The target was a protein N-acetyltransferase of the RimJ/RimL family.

Target sequence: MSELSPNTTITTKRLRLEPFAPDHATALNAINNEPEVMEFLSSGDPQSLDETRAGIARVQERWARLGYGWWSIFLRKTDTIIGAACVQNVSLIEGAELEIGWRLATAATGKGYATEAGLAAARYAFDVVGVDHVIAVADQRNINSHRVMKRIGMQFRSIERHYDEDCTTYVLHKADLTRS

Starting binder sequence: SLTRRELFDELVEFLRDVFEQDDQEFLESVAQALVNGEEIRFTDPDGNRYFAAVDSEDDLSGLVVINLN

Computed backbone of the complex, before any changes:
Amino acid sequence: MSELSPNTTITTKRLRLEPFAPDHATALNAINNEPEVMEFLSSGDPQSLDETRAGIARVQERWARLGYGWWSIFLRKTDTIIGAACVQNVSLIEGAELEIGWRLATAATGKGYATEAGLAAARYAFDVVGVDHVIAVADQRNINSHRVMKRIGMQFRSIERHYDEDCTTYVLHKADLTRS
Amino acid sequence: SLTRRELFDELVEFLRDVFEQDDQEFLESVAQALVNGEEIRFTDPDGNRYFAAVDSEDDLSGLVVINLN
């Protein structure tokens, strides 16, 4: 079988995004189990380390097959994982629009990191995967995500059914990023 | 906003750190393209392939370097 071959690391001013890897498991598990982070995860239950490892393996399989997936977000200055970001098919439905997404450790919020990571993910979708737009979806009550979507430059599109829920849905077109 | 010269100098230092390279001519060529608003695909002296872009005339706003290997 082919091994994962491309190094799809993205570097921004403050961040390094590395595709999920097994040695990220402890840090990702800790972040996923923070109360504020769990509030918007689908299960709402604490995730065991083995469940996190299984999730990483599923993401690695998607990277190999699709060429996109989840990255761990490292803060370059400290070389520590502070969150995760993604490009994926919305609702994980084959052929669906690509979405960008993110989550941060609570201590890392409020510093512009989600905006920086989300924009990097969008760039990857546009300039490596080759799509002309991405969406982002969130619970209607998730005001912080809506603010990040706006700061990235996304525009509200509609309330749409995703992940078996009615989600606030924003869109970003590639052409929107070339403005100065 | 930063001047073109200041943005150029910051990009060179950023790229030096990211690539762990001291090839000044290479670093300056990439930085020059980015300051000019170009979205570029290039190969570093070690043969690694990249995409790089910056959102514009803001300083390092939207700067990305994507490893394509």
């Amino acid at each position: 079988m082919s091994e994962l071959s491309p190094n799809t690391t993205i570097t921004t001013k403050r961040l390094r995004l590395e595709p999920f890897a097994p040695d990220h498991a402890t840090a990702l598990n800790a972040i996923n189990n923070e109360p504020e982070v769990m509030e918007f995860l689908s299960s709402g239950d604490p995730q065991s380390l083995d469940e996190t490892r299984a999730g990483i393996a599923r993401v690695q399989e998607r990277w190999a097959r699709l060429g996109y997936g989840w990255w761990s977000i490292f803060l370059r200055k400290t070389d520590t994982i502070i969150g995760a970001a993604c490009v994926q098919n919305v609702s994980l439905i084959e052929g669906a629009e690509l979405e960008i997404g993110w989550r941060l450790a609570t201590a890392a919020t409020g510093k512009g990191y989600a905006t920086e990571a989300g924009l990097a993910a969008a760039r990857y979708a546009f300039d490596v995967v080759g799509v002309d737009h991405v969406i982002a979806v969130a619970d209607q009550r998730n005001i912080n995500s809506h603010r990040v979507m706006k700061r990235i430059g996304m525009q509200f599109r509609s309330i749409e059914r995703h992940y078996d829920e009615d989600c606030t849905t924003y869109v970003l077109h590639k052409a929107d990023l070339t403005r100065s | 906003s930063l001047t073109r010269r200041e943005l150029f100098d910051e990009l060179v230092e950023f790229l030096r750190d990211v690539f762990e390279q001291d090839d000044q001519e290479f670093l300056e060529s990439v930085a020059q393209a980015l300051v000019n608003g170009e979205e570029i695909r290039f190969t570093d002296p070690d043969g690694n392939r990249y995409f790089a872009a910056v959102d514009s005339e803001d300083d390092l706003s939207g700067l990305v370097v994507i490893n394509l290997n």

Every structure and binding outcome described here was computed rather than measured.

The first design gave the binder asparagine in place of both Phe51 and Leu63, and glutamate in place of Leu60. Predicted affinity fell sharply from the start, and no reliable bound arrangement emerged. Phe51 had rested against the target's Asp127, while Leu63 had grazed target residues Thr11 to Lys13. Losing hydrophobic surface may have been responsible, but there were no trustworthy new contacts to examine.

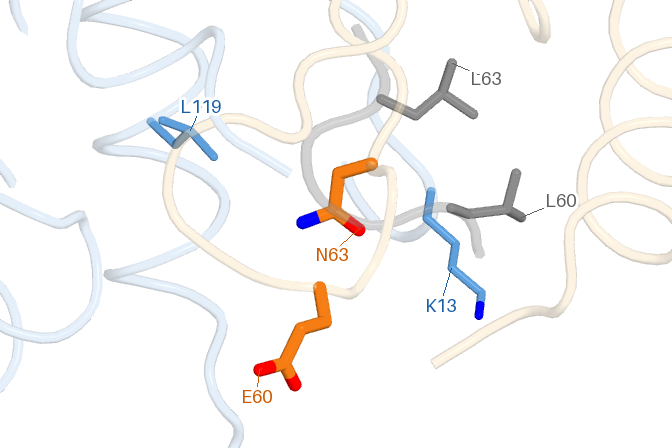
Asparagine in place of Leu63 and glutamate in place of Leu60 are laid onto the earlier pose, with old side chains gray, new ones orange, and the target's Lys13 and Leu119 blue. Dashes in these pictures mark polar contacts in a single prediction; the description keeps to bonds found in a majority of the models.

Aspartate in place of Phe14, with arginine in place of Leu60, was predicted to weaken binding relative to the start. From the binder's first helix, Phe14 had covered the target's Thr11, Thr12 and Arg76. Aspartate instead formed a salt bridge with the target's Lys13, which the new arginine only brushed, and the binder's Val64 and Leu68 each lost some packing. An ion pair was probably poor compensation for a broad aromatic surface.

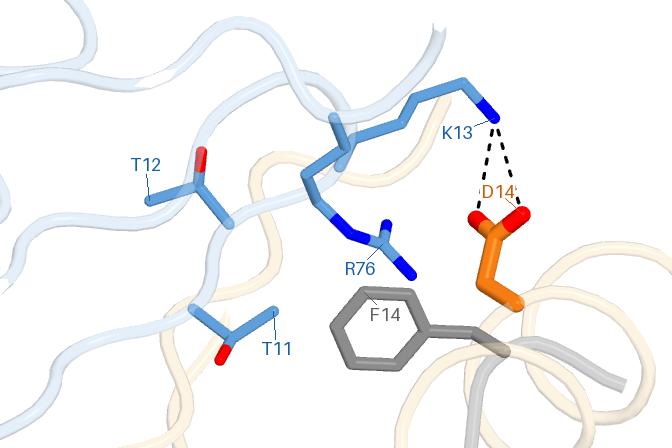
Aspartate in place of Phe14 is shown with the target's Thr11, Thr12, Lys13 and Arg76.

Alanine in place of Asp44 and asparagine in place of Ser56 gave a design superior to the start by the score. Position 44, in the first strand, had no lasting target contact before or after, and loop position 56 merely lost a faint touch on the target's Ser180. The contacts did not explain the gain. Both mutations were carried forward in the best design so far.

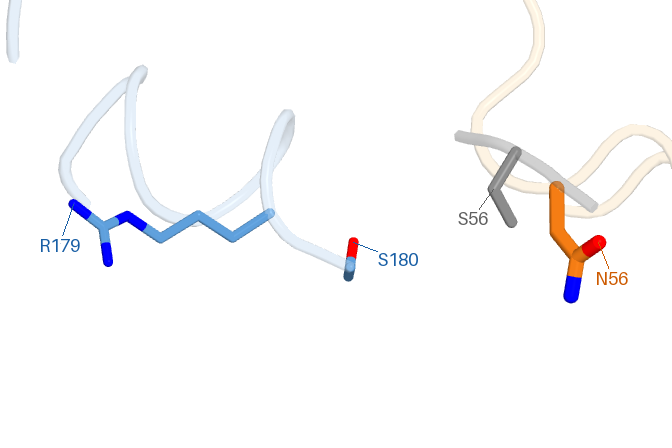
Asparagine in place of Ser56 appears with the target's Arg179 and Ser180.

That design next received leucine in place of Phe51, threonine in place of Asp59 and glutamine in place of Leu63. Predicted affinity fell steeply. Leucine still met the target's Asp127, and glutamine leaned on the target's Lys13, which position 59 no longer reached. The binder's Ala53 gained contact with the target's Arg123, but Val64 came away from the target's Ile10 and Ala120, suggesting a poorer seat for the third strand.

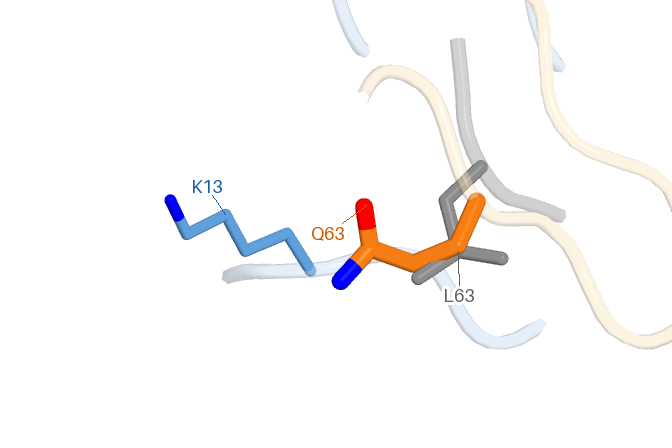
Glutamine in place of Leu63 is shown with the target's Lys13.

Glutamine in place of both Glu39 and Leu68, with valine in place of Arg41, was predicted to weaken binding greatly. Neutralizing Glu39 removed a like charge near the target's Asp127, but also a salt bridge to the target's Arg123. Valine could not reproduce the hydrogen bond from Arg41 to the backbone of that Asp127, and Gln68 only skimmed the target's Val128, where leucine had packed. Any of these losses could have mattered.

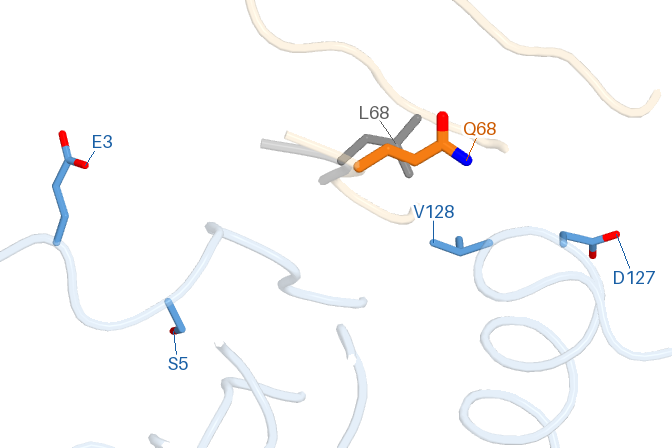
Glutamine in place of Leu68 appears with the target's Asp127 and Val128.

With histidine in place of Arg41, lysine in place of Arg49 and leucine in place of Phe51, predicted affinity fell. The shorter histidine lost the hydrogen bond to the target's Asp127 backbone, while position 49 remained off the interface. Leucine kept its contact with that aspartate, and Ala53 again met the target's Arg123. The missing hydrogen bond and the missing phenyl ring were both plausible causes.

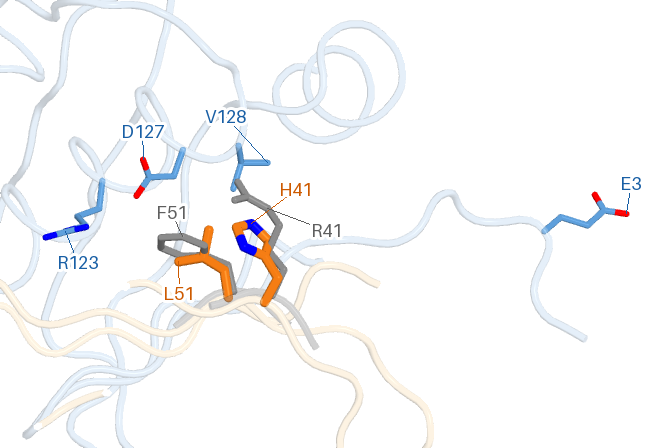
Leucine in place of Phe51 and histidine in place of Arg41 are shown with the target's Arg123, Asp127 and Val128.

A design with proline in place of Glu10, asparagine in place of Asp17 and glutamate in place of Ala53 was far inferior by the score. Its placement on the target was uncertain, so only the old contacts offered clues. Asp17 had formed a salt bridge with the target's Arg76, which neutral asparagine could not keep. Proline may also have distorted the first helix, and glutamate may have fitted badly where the small Ala53 had grazed the target's Arg123.

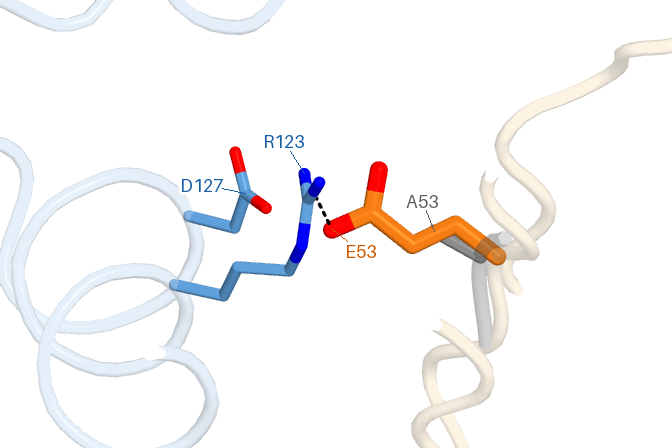
Glutamate in place of Ala53 appears with the target's Arg123 and Asp127.

Asparagine in place of Phe51, threonine in place of Val64 and leucine in place of Val65 brought a large fall in predicted affinity. Asn51 hardly reached the target's Asp127, and Thr64 held the target's Ala120 and Arg123 but not its Ile10. Leu65 preserved the backbone hydrogen bond to the target's Thr11, although the binder's Val18 lost contact there. New packing between Asp55 and the target's Leu119 apparently did not compensate.

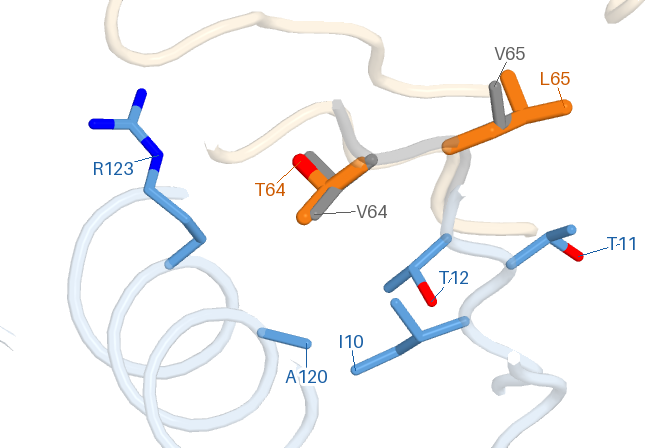
Threonine in place of Val64 and leucine in place of Val65 are shown with the target's Ile10, Thr11, Ala120 and Arg123.

Alanine in place of each of Arg49, Ile66 and Leu68 was predicted to weaken binding severely. Arg49 had made no persistent contact, but Ile66 had reached from the third strand into a hydrophobic patch formed by the target's Ile10, Tyr124 and Val128. Within this patch, Ala66 reached only Ile10, Ala68 scarcely met Val128, and Val64 lost its hold. The small side chains probably left the patch underfilled.

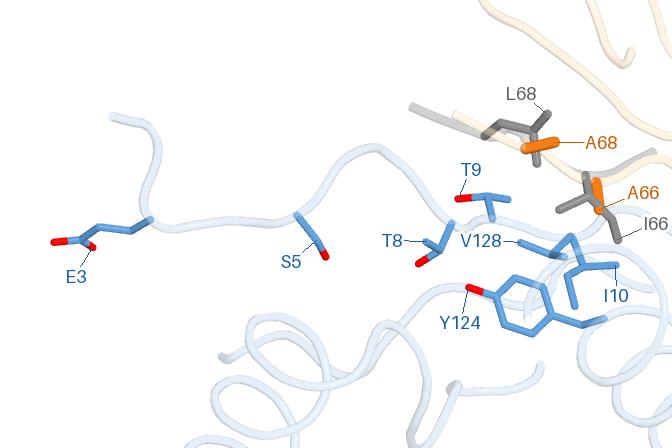
Alanines in place of Ile66 and Leu68 appear with the target's Ile10, Tyr124 and Val128.

The next design combined asparagine in place of Val54, proline in place of Asp55 and arginine in place of Asn67. Predicted affinity rose, making it the best design so far. Pro55 traded a salt bridge with the target's Arg123 for a backbone hydrogen bond to the target's Arg179, which Asn54 also brushed. Arg67 kept the backbone pairing with the target's Thr9, and Leu60 settled against the target's Lys13. No single mutation could be credited, and all three were carried forward.

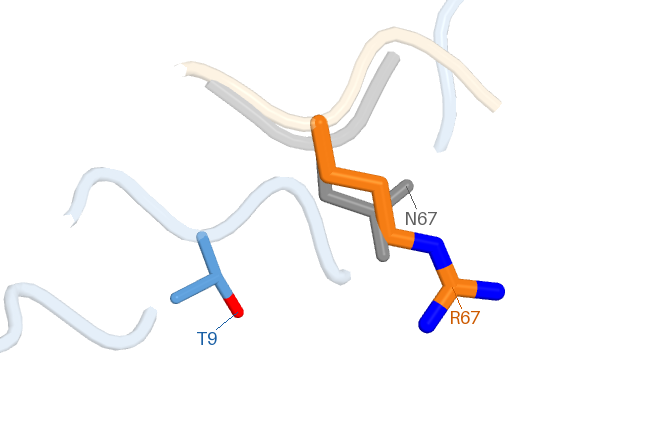
Arginine in place of Asn67 is shown with the target's Thr9.

Tryptophan in place of Glu57 and aspartate in place of Leu60, both in a binder loop, were inferior by the score to the best design so far. Glu57 had lightly touched the target's Arg179, whereas tryptophan found no stable partner. Asp60 stayed against the target's Lys13 and added a salt bridge to it. As with aspartate at binder position 14, pairing with this lysine did not ensure a gain.

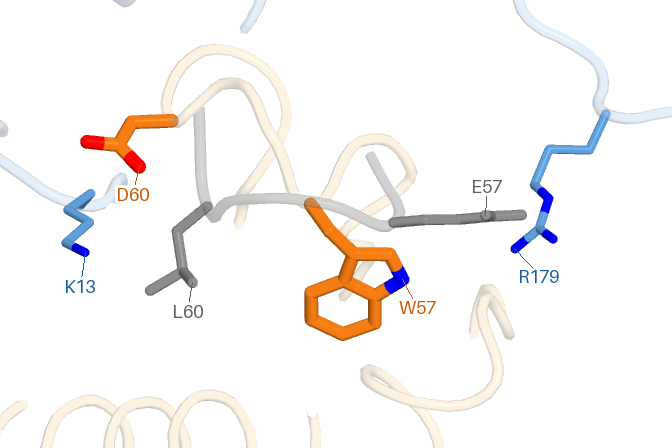
Aspartate in place of Leu60 and tryptophan in place of Glu57 appear with the target's Lys13 and Arg179.

Phenylalanine in place of Leu34, leucine in place of Ile66 and tyrosine in place of Leu68 made predicted affinity fall markedly. Phe34, in the second helix, did not engage the target. Leu66 retained the target's Ile10 and Tyr124 but lost its Val128, which Tyr68 now covered. Phe14 also slipped off the target's Lys13, and Val64 off the target's Ile10. Since leucine and isoleucine differ only in branching, the patch may have been sensitive to shape, though the bulkier tyrosine could also have contributed.

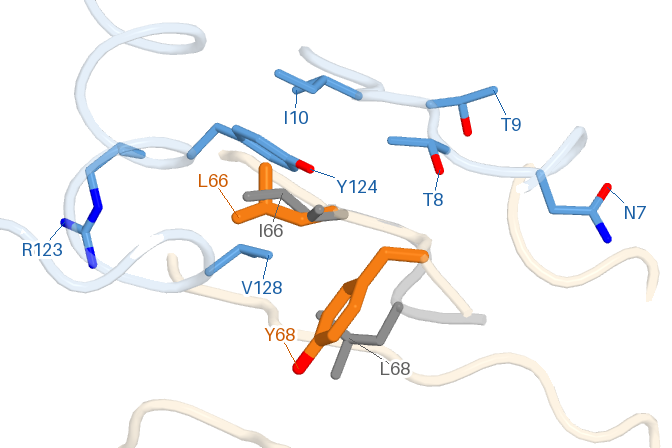
Leucine in place of Ile66 and tyrosine in place of Leu68 are shown with the target's Ile10, Tyr124 and Val128.

Histidine in place of Glu57, methionine in place of Leu60 and valine in place of Leu63 left predicted affinity about level, and were not kept. His57 had no regular partner, while Met60 and Val63 both lay against the target's Lys13. Phe14 lost that lysine, and Val64 lost the target's Ile10 and Ala120. Nonpolar packing around the lysine may have offset these losses.

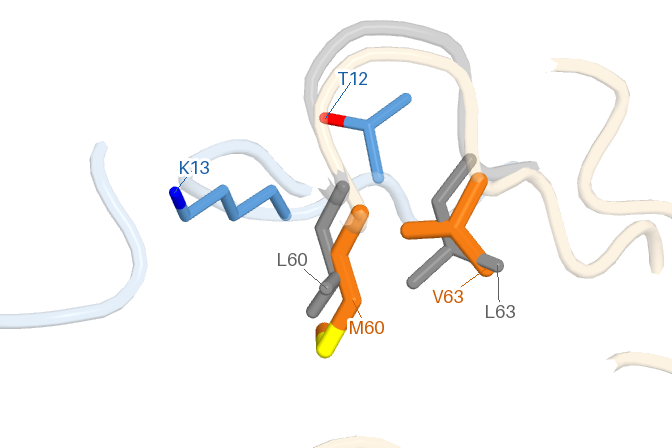
Valine in place of Leu63 and methionine in place of Leu60 appear with the target's Thr12 and Lys13.

Aspartate in place of Pro55, isoleucine in place of Leu63 and threonine in place of Val64 were together predicted to strengthen binding, and entered the best design so far. Asp55 recovered its salt bridge to the target's Arg123 and met the target's Leu177, while Glu39 added packing on the same arginine. Ile63 pressed against the target's Thr12 and Lys13, which leucine had only grazed. Thr64 again gave up the target's Ile10, so that loss was tolerable here, and the earlier fall with threonine may have owed more to its companion mutations.

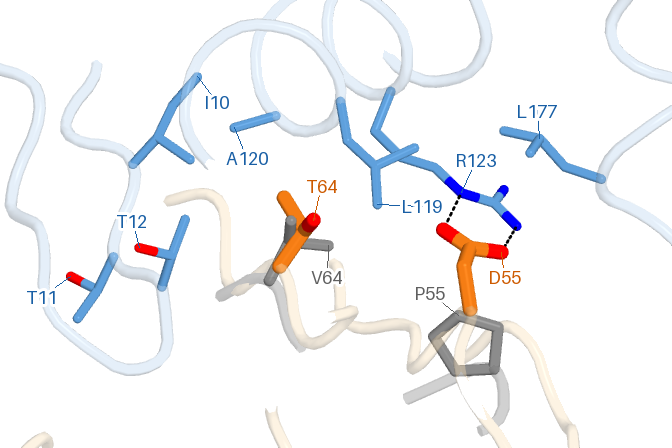
Threonine in place of Val64 and aspartate in place of Pro55 are shown with the target's Ile10, Ala120, Arg123 and Leu177.

Against this design, one with leucine in place of Gly62, glutamine in place of Ile63 and serine in place of Arg67 was far inferior by the score. Leu62 reached the target's Leu119, and Asp55 shifted there from the target's Leu177. Gln63 kept the target's Lys13 but lost its Thr12, while Ser67 maintained the backbone pairing. Polarity at position 63 was a likely cost, and the loop may also have needed glycine's flexibility.

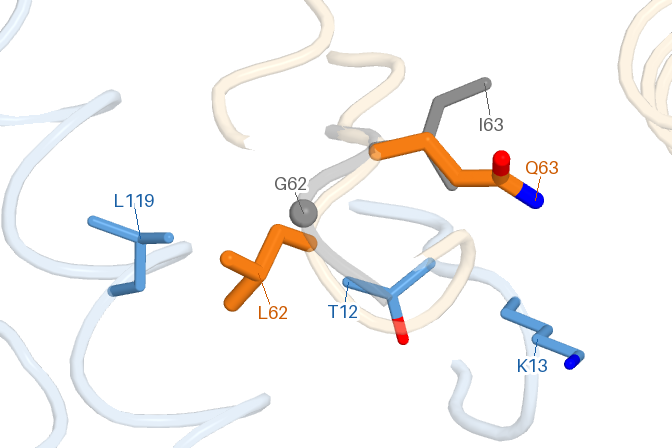
Glutamine in place of Ile63 and leucine in place of Gly62 appear with the target's Thr12, Lys13 and Leu119.

With histidine in place of Phe51, leucine in place of Val65 and asparagine in place of Arg67, predicted affinity fell a long way. His51 gained a hydrogen bond to the target's Asp127 but lost the packing that phenylalanine now had on the target's Arg123. Leu65 and Asn67 kept their backbone bonds and added packing on the target's Thr11 and Thr9, respectively. Apart from the loss at the arginine, the contacts offered little explanation.

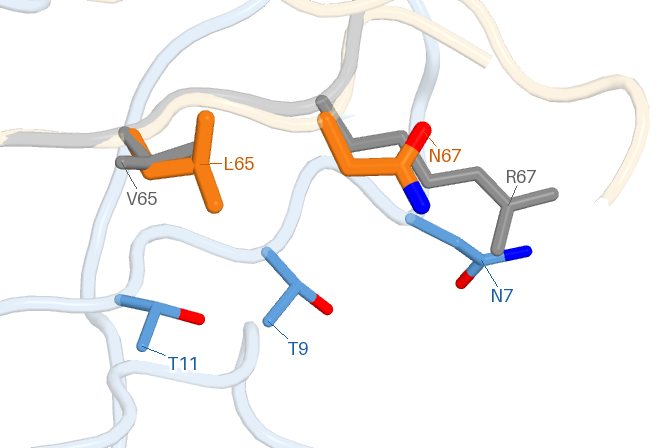
Leucine in place of Val65 and asparagine in place of Arg67 are shown with the target's Asn7, Thr9 and Thr11.

Histidine in place of Arg49, glutamine in place of Ala53 and asparagine in place of Ile63 were predicted to weaken binding drastically. The binder could not be positioned reliably. Of the replaced residues, only Ile63 had made substantial contact, with the target's Thr12 and Lys13. Its loss was a plausible cause, as was crowding at position 53.

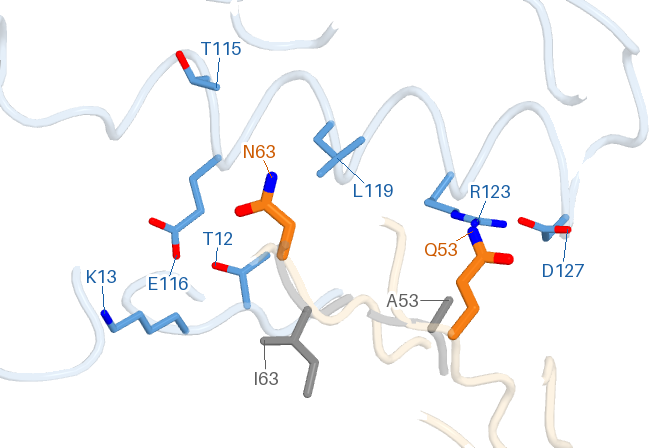
Asparagine in place of Ile63 and glutamine in place of Ala53 are laid onto the earlier pose, with the target's Thr12, Lys13, Arg123 and Asp127.

The best design overall differed from the start by Ala44, Asn54, Asn56, Ile63, Thr64 and Arg67. It was far superior to the start by the score, and its interface was predicted with confidence.

Final binder sequence: SLTRRELFDELVEFLRDVFEQDDQEFLESVAQALVNGEEIRFTAPDGNRYFAANDNEDDLSGITVIRLN

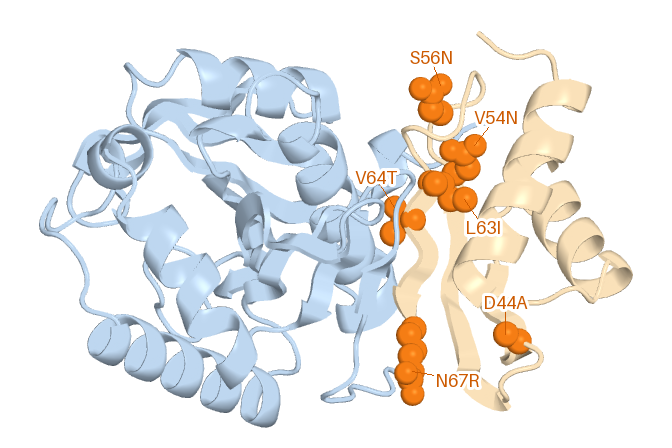
The whole final complex is shown with the target pale blue, the binder pale orange and the side chains that differ from the start as orange spheres.

The predictions favored a binder whose third strand paired with the target's Thr9 and Thr11 through the backbone at positions 67 and 65. Along that strand they favored isoleucine at 66 to fill the target's hydrophobic patch, and a branched nonpolar residue at 63 against the target's Thr12 and Lys13. Valine or threonine served at 64, and the best design had valine at 65 and arginine at 67.

On one flank, the predictions favored Phe51, Glu39 and Asp55 around the target's Arg123, with Arg41 reaching the backbone of the target's Asp127. On the other, they favored Phe14 and Asp17 at the target's Arg76, Val18 at its Thr11, and leucine or methionine at binder position 60 beside the target's Lys13.

They disfavored designs that replaced Phe14, Phe51, Arg41 or Ile66, put an amide at 63 or a charge at 60, or enlarged Ala53 or Val65. Because mutations always came in groups, these preferences remained inferences, best supported where they recurred, as at binder positions 51 and 63.